# Side-chain changes in a minibinder against GABARAPL1

The target was gamma-aminobutyric acid receptor-associated protein-like 1 (GABARAPL1).

Target sequence: MKFQYKEDHPFEYRKKEGEKIRKKYPDRVPVIVEKAPKARVPDLDKRKYLVPSDLTVGQFYFLIRKRIHLRPEDALFFFVNNTIPPTSATMGQLYEDNREEDYFLYVAYSDESVYGK

Starting binder sequence: GLVPSLIEVIRVSKERVLLVFLVKDKNGFIHIFTKEAPNTPEVPGRERQMELFKEAVKEYEEARNQ

This is the structural model for those sequences.
Amino acid sequence: MKFQYKEDHPFEYRKKEGEKIRKKYPDRVPVIVEKAPKARVPDLDKRKYLVPSDLTVGQFYFLIRKRIHLRPEDALFFFVNNTIPPTSATMGQLYEDNREEDYFLYVAYSDESVYGK
Amino acid sequence: GLVPSLIEVIRVSKERVLLVFLVKDKNGFIHIFTKEAPNTPEVPGRERQMELFKEAVKEYEEARNQ
């Protein structure tokens, strides 16, 4: 999956930042949230989040929907490693299973159920 | 002290809501602080929301210092 954050920051910079933030805040996880390519939904104005580990994926999903001003009937899908994560998981569980080597979790959002389409 | 940049409310159950506070730090992270509250017919006023935010920050700082 493509993330502008990775284009803007070299790997060693991201890894140092991710390691530091995980050490400083062990009960929280660093998450990058970006719109998927070609998605027909608003961009977020901020992409770098520090999220409580016990927040559910469903709660985070609802927060993002409100932040991009979606109507209740509008579709939104999260993608982590090309897969739609289960809403009942915690962000901590999602992070442990899917964090990248830079210690960030990368989440894309789209109005389509297939990434990049 | 910390000042929230935004306050959001998320329904958790019939009886509970999750108040969500967003605070930007100097490194560009948006910190999410949460506080559970009863889902009552009356939405807490701004003063009460600020009290709850201060409690959430205090709980977070106490946990971090352990």

All structures and effects described here came from computation, and none was measured in an experiment.

## The first and second strands

Grafting V9Q and I10L onto the starting design left its predicted grip on the target about the same. Both positions lie in the binder's first strand. Gln9 kept the hydrogen bond that Val9 had made to the target's Lys66, a bond formed through the backbone. Ile10 had rested against the target's Phe62 and Leu63, while the similarly greasy Leu10 met Gln59, Phe62 and Lys66. Neither mutation was kept.

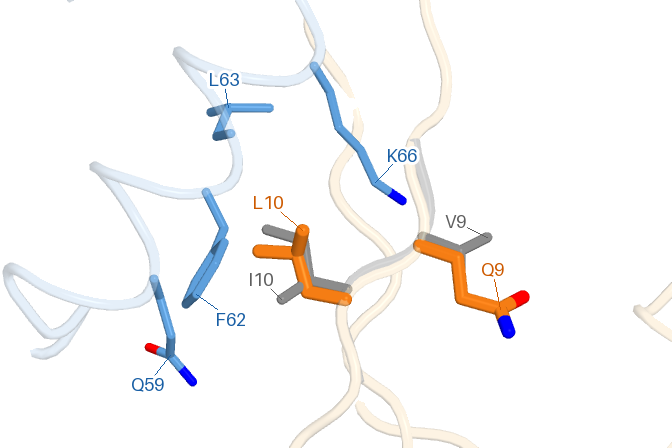
V9Q and I10L near the target's Gln59, Phe62, Leu63 and Lys66, with old side chains in gray, new ones in orange and target residues in blue. Each close-up shows one of several predicted models, with close polar atoms joined by dashes; a bond that most other predictions lack is treated as absent in the text.

When it came to E8Q, predicted binding stayed about where it was. The binder's Glu8 had lain against the target's Leu63 and Lys66, forming a salt bridge with the lysine. Neutral Gln8 gave up that bridge and touched Phe62 and Leu63, and the binder's Val9 lost its backbone hydrogen bond. These polar contacts seemed to add little net benefit, and the starting design remained the best so far.

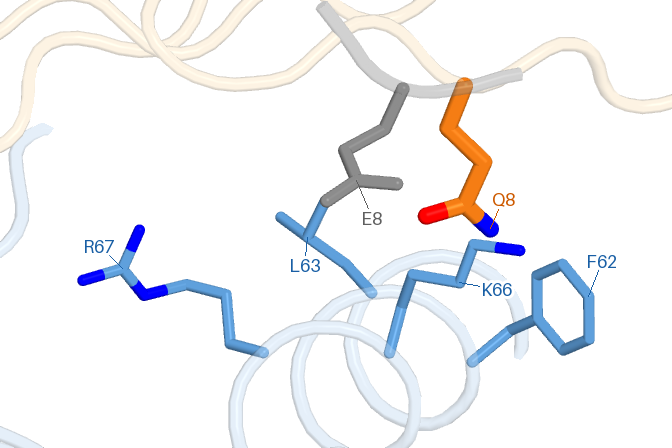
E8Q with the target's Phe62, Leu63, Lys66 and Arg67.

Carrying V9I, the binder was essentially unchanged in computed binding. Isoleucine is one carbon larger than valine and likewise suits a strand. The only contact at this position, before and after, was the backbone hydrogen bond to the target's Lys66, so the extra carbon probably had nothing to engage. Val9 stayed.

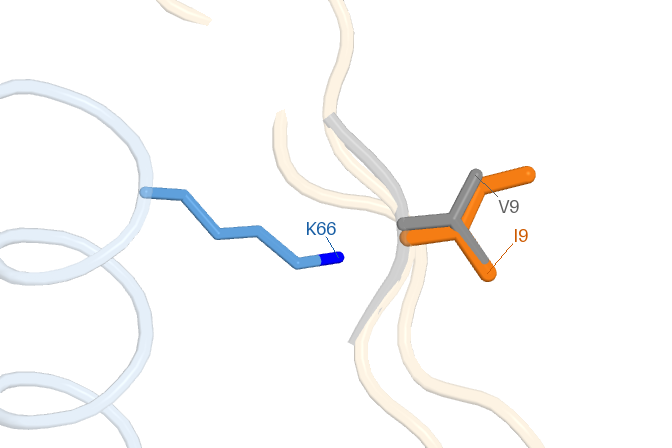
V9I beside the target's Lys66.

Given L18M, in the second strand, predicted binding stayed level. The binder's Leu18 had only grazed the target's Leu55 and Gln59, whereas the longer, more flexible methionine settled against both. The closer contact brought no clear advantage, and the mutation was not carried forward.

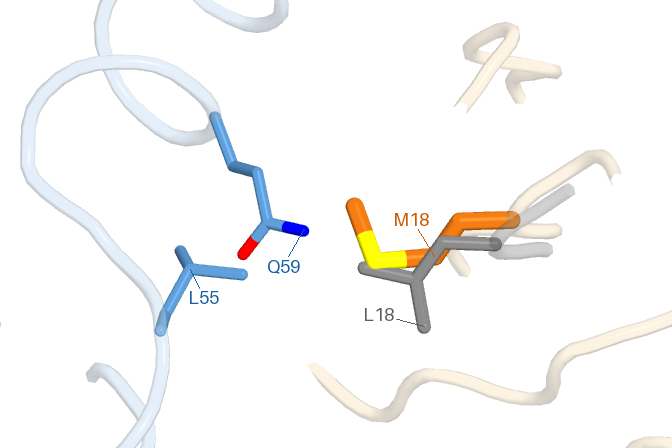
L18M with the target's Leu55 and Gln59.

## The third strand and the rest of the sheet

The next design modeled I32W, which appeared to impair binding severely. In the third strand, the binder's Ile32 had made backbone hydrogen bonds to the target's Arg28 and Leu50 while tucking its side chain among Pro52, Phe60 and Leu63. With tryptophan, the binder could not be placed reliably on the target. The double ring was probably too bulky for a site where the backbone sat so close, and Ile32 was retained.

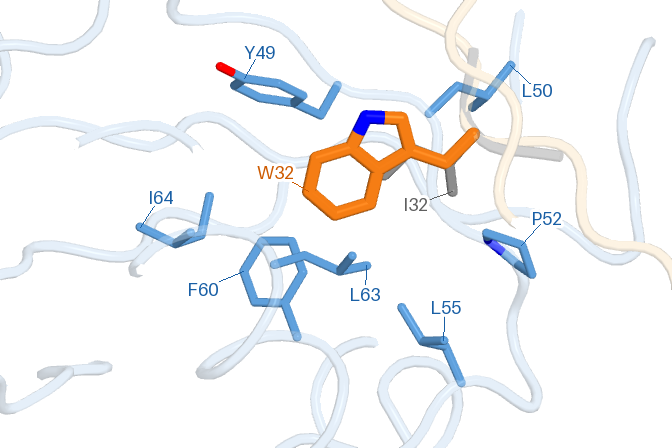
I32W among target residues including Leu50, Pro52, Phe60 and Leu63.

The E8T variant was expected to keep roughly the affinity of the starting design. Back in the first strand, the shorter Thr8 still touched the target's Lys66, but it made no salt bridge and no longer reached Leu63, which the binder's Ile7 now contacted. Again the negative charge looked dispensable, and threonine was not adopted.

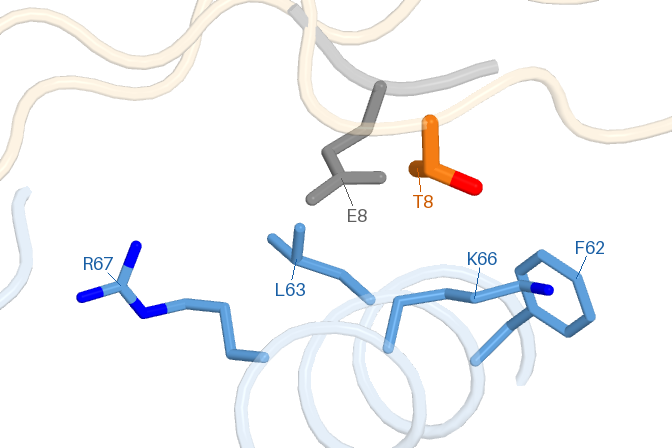
E8T with the target's Phe62, Leu63, Lys66 and Arg67.

Adding G28E to the starting design left its modeled grip much as before. Gly28, at the beginning of the binder's third strand, had only brushed the target's Lys48. Glutamate can pair with lysine, but Glu28 remained just as marginal a neighbor. Elsewhere, the binder's His31 gained a hydrogen bond to the target's Arg28, and the binder's Ile32 lost touch with the target's Phe60. Glycine stayed.

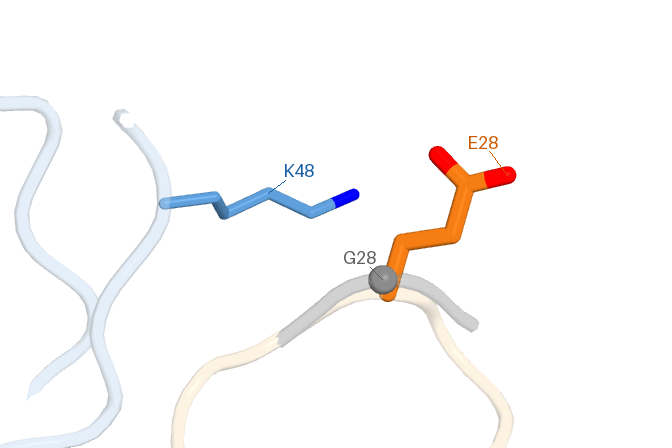
G28E beside the target's Lys48.

With V20W and F29Y together, predicted binding got worse. The binder's Phe29 had occupied a largely hydrophobic pocket formed by the target's Glu17, Ile21, Pro30, Lys48, Tyr49 and Phe104. Tyr29 added a hydrogen bond to Glu17 and reached Leu50, but lost Pro30 and Tyr49. In the second strand, Val20 had touched only the target's Leu63, while Trp20 also spread over Leu55, Gln59 and Phe62.

Nearby, the binder's Glu8 lost contact with Leu63, and its Val9 lost the backbone hydrogen bond. The tryptophan may have crowded the first strand, or the tyrosine hydroxyl may have been costly to bury. This design could not separate the two, and both mutations were dropped.

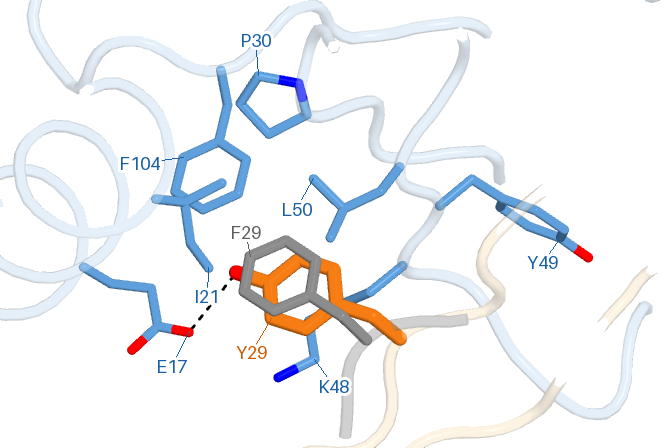
F29Y among the target's Glu17, Ile21, Pro30, Lys48, Tyr49, Leu50 and Phe104.

## Along the target's helix from Gln59 to Arg67

Carrying L6E and I10M, the binder improved on the starting design in predicted binding. Its Leu6 had made no consistent contact, whereas Glu6 formed a salt bridge with the target's Arg67. Further along the first strand, Met10 kept isoleucine's contacts with the target's Phe62 and Leu63 and added Gln59.

The binder's Leu22 also gained contact with Leu63, its His31 hydrogen bonded to the target's Arg28, and its Lys24 no longer sat close to the like-charged Lys46 of the target. Better charge matching and a flexible hydrophobic side chain were both plausible contributors, though neither mutation was tested alone. This became the best design so far, and both were carried forward.

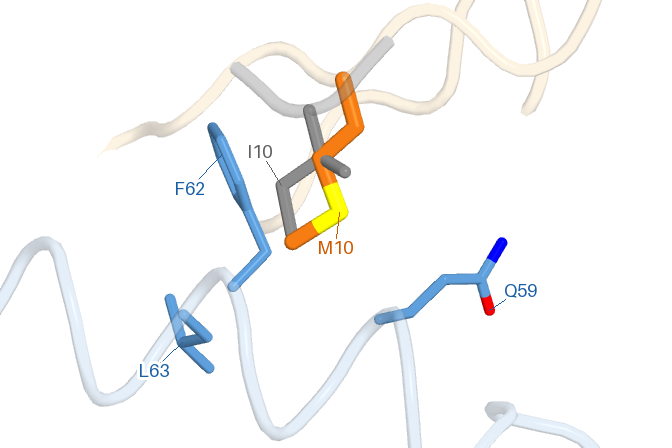
I10M with the target's Gln59, Phe62 and Leu63.

## The paired strands and their pockets

Given I32R, predicted binding dropped far below that of the best design so far. As with tryptophan, no trustworthy bound arrangement emerged, so there were no new contacts to inspect. A long, charged side chain probably suited the hydrophobic site of the binder's Ile32 poorly, especially with the target's positive Arg28 nearby. The mutation was discarded.

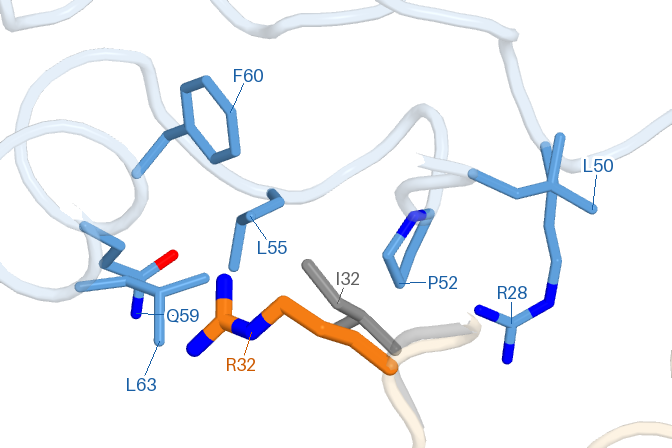
I32R among target residues including Arg28, Leu50, Pro52, Phe60 and Leu63.

Modeled next were I30W and F33L, which together appeared to impair binding. Like Ile30, the binder's Trp30 leaned on the target's Lys46 and Tyr49 and kept the backbone hydrogen bonds to Lys48 and Leu50 that pair the strands of the two proteins. Leu33, like Phe33, only skimmed the target's Arg28. The binder's His31 did lose its hold on Arg28, but the contacts at the mutated positions did not explain the decline. Neither mutation could be singled out, and neither was kept.

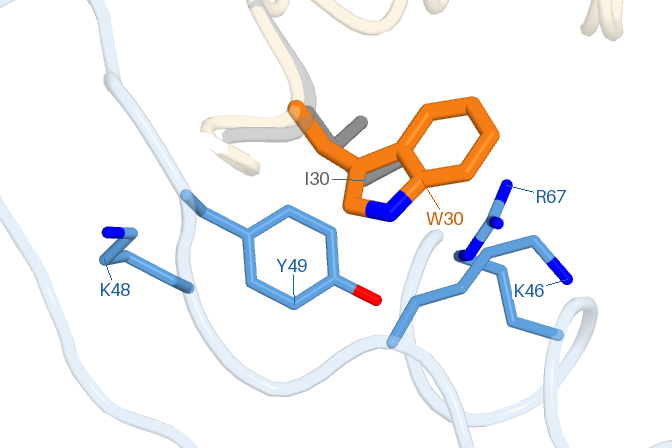
I30W with the target's Lys46, Lys48, Tyr49 and Arg67.

The F29H variant was predicted to lose affinity. In the best design so far, Phe29 touched the target's Glu17, Ile21, Pro30, Lys48, Tyr49, Leu50 and Phe104, whereas His29 retained only Lys48. The binder's Asn27 also lost its backbone hydrogen bond to that lysine. Histidine is aromatic but much more polar than phenylalanine, which likely made it a poor occupant of this greasy pocket. Phe29 stayed.

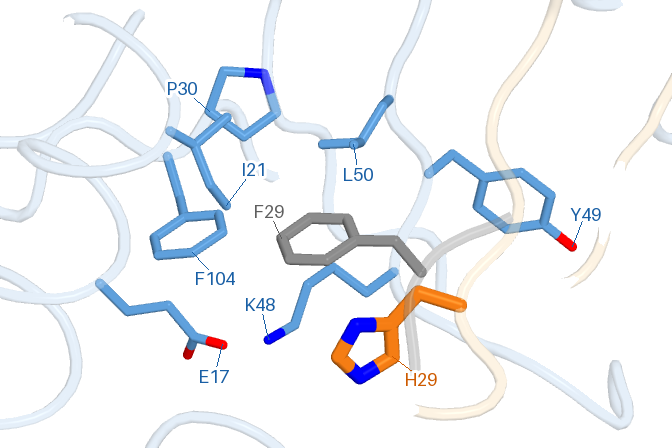
F29H among the target's Glu17, Ile21, Pro30, Lys48, Tyr49, Leu50 and Phe104.

Grafting F29I onto the best design so far left its computed grip about the same. Ile29 reached only the target's Lys48 and Leu50, and the binder's Asn27 and His31 lost their hydrogen bonds to the target. Isoleucine therefore shed much of what histidine had shed without the same penalty, suggesting that hydrophobic character mattered more here than an aromatic ring. With no gain, Phe29 was retained.

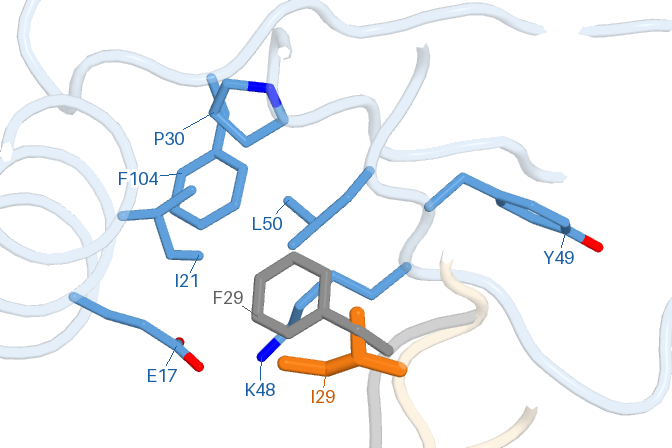
F29I among the target's Glu17, Ile21, Pro30, Lys48, Tyr49, Leu50 and Phe104.

## Around the target's Tyr25 and Leu63

When it came to D25L, predicted binding got better. Asp25, in the binder's second strand, had made no lasting contact, and Leu25 only lightly touched the target's Tyr25 and Leu50. Some contacts even disappeared: the binder's Phe29, Ile32 and Tyr60 parted from the target's Pro30, Phe60 and Tyr25, respectively. The contacts thus offered little explanation, although removing a charge beside a hydrophobic surface may have helped. D25L joined L6E and I10M in the best design so far.

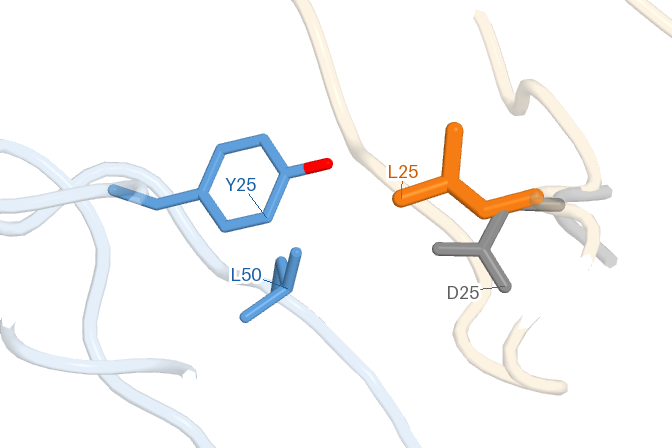
D25L with the target's Tyr25 and Leu50.

Carrying M10L and N27D, the binder roughly matched the best design so far in modeled binding. Leu10 kept methionine's contacts with the target's Gln59 and Phe62 and traded Leu63 for Lys66. In the binder's loop, Asp27 lost the backbone hydrogen bond from Asn27 to the target's Lys48 and made only glancing contact with Glu17, Ile21, Tyr25 and Lys48. Its new charge formed no salt bridge, and neither mutation was kept.

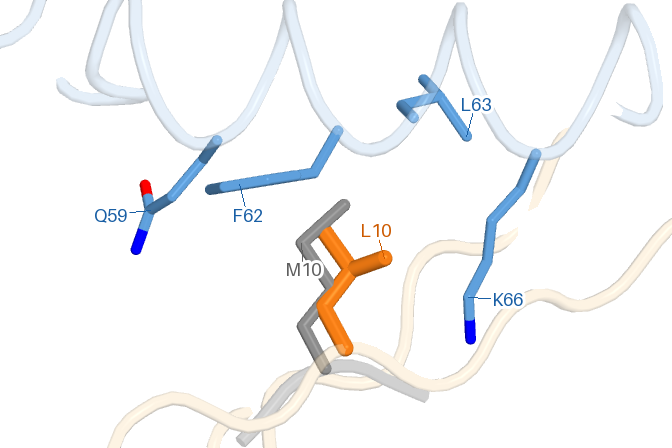
M10L with the target's Gln59, Phe62, Leu63 and Lys66.

Given L25F and F33Y, computed binding stayed level. The binder's Phe25 brushed the target's Tyr25, as leucine had, but no longer Leu50. Tyr33 remained at the fringe of the target's Arg28. The contacts lost with D25L returned without evident benefit. The result was consistent with either hydrophobic residue serving at binder position 25, and Leu25 and Phe33 stayed.

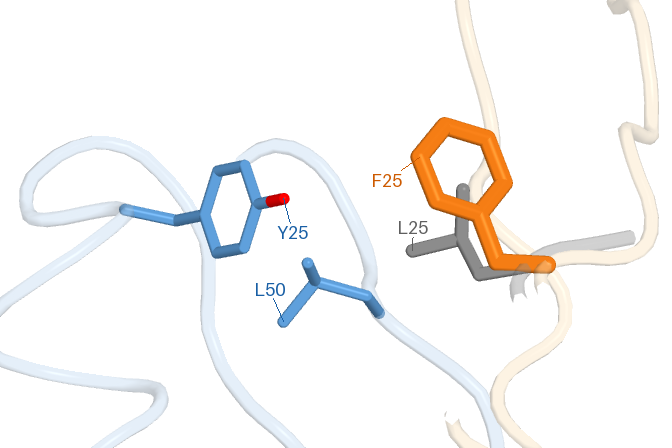
L25F with the target's Tyr25 and Leu50.

Modeled again on the best design so far, E8Q appeared to enhance binding. Here the binder's Glu8 had lain against the target's Leu63 and Lys66 without a salt bridge. Gln8 preserved both contacts and added a hydrogen bond to the backbone of Leu63, while the binder's Val20 lost touch with that leucine.

Glutamine's amide can donate a hydrogen bond to a backbone carbonyl, which charged glutamate cannot. In the starting design, the same mutation had cost a salt bridge and made no such bond, which may explain why it had been neutral there. This time it was kept.

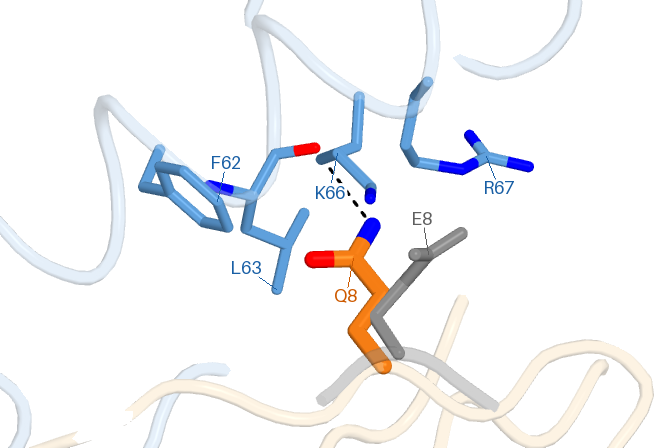
E8Q beside the target's Phe62, Leu63, Lys66 and Arg67.

## The whole interface

The best design overall carried L6E, E8Q, I10M and D25L, and it was predicted to bind far better than the starting design.

Final binder sequence: GLVPSEIQVMRVSKERVLLVFLVKLKNGFIHIFTKEAPNTPEVPGRERQMELFKEAVKEYEEARNQ

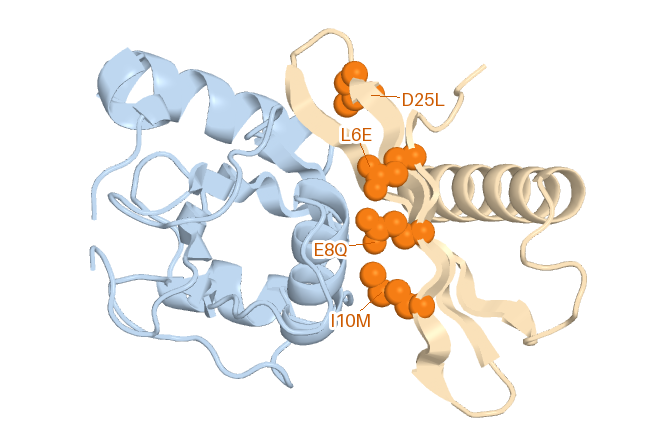
The final complex, with the target in pale blue, the binder in pale orange and the side chains changed by L6E, E8Q, I10M and D25L as orange spheres.

The predictions favored a binder whose third strand paired with the target's Lys48 and Leu50 through the backbones of Ile30 and Ile32, anchored by hydrophobic side chains. Binder position 32 looked the least forgiving, favoring compact isoleucine over bulky tryptophan or charged arginine. Position 29 accepted phenylalanine or isoleucine but fared worse with polar histidine. Designs with tryptophan at position 20 or 30 also fell behind, although each carried a second mutation.

Along the target's helix, the predictions favored an acid at binder position 6 facing Arg67, together with methionine or leucine at position 10 against Phe62. With the other retained mutations in place, they preferred a hydrogen bond donor at position 8, beside the backbone of the target's Leu63. Near the target's Tyr25, they favored a hydrophobic residue over aspartate at binder position 25. Extra contact alone, as at position 18, did not ensure a predicted gain, and the clearest things to avoid were bulk or positive charge at position 32 and a polar side chain at position 29.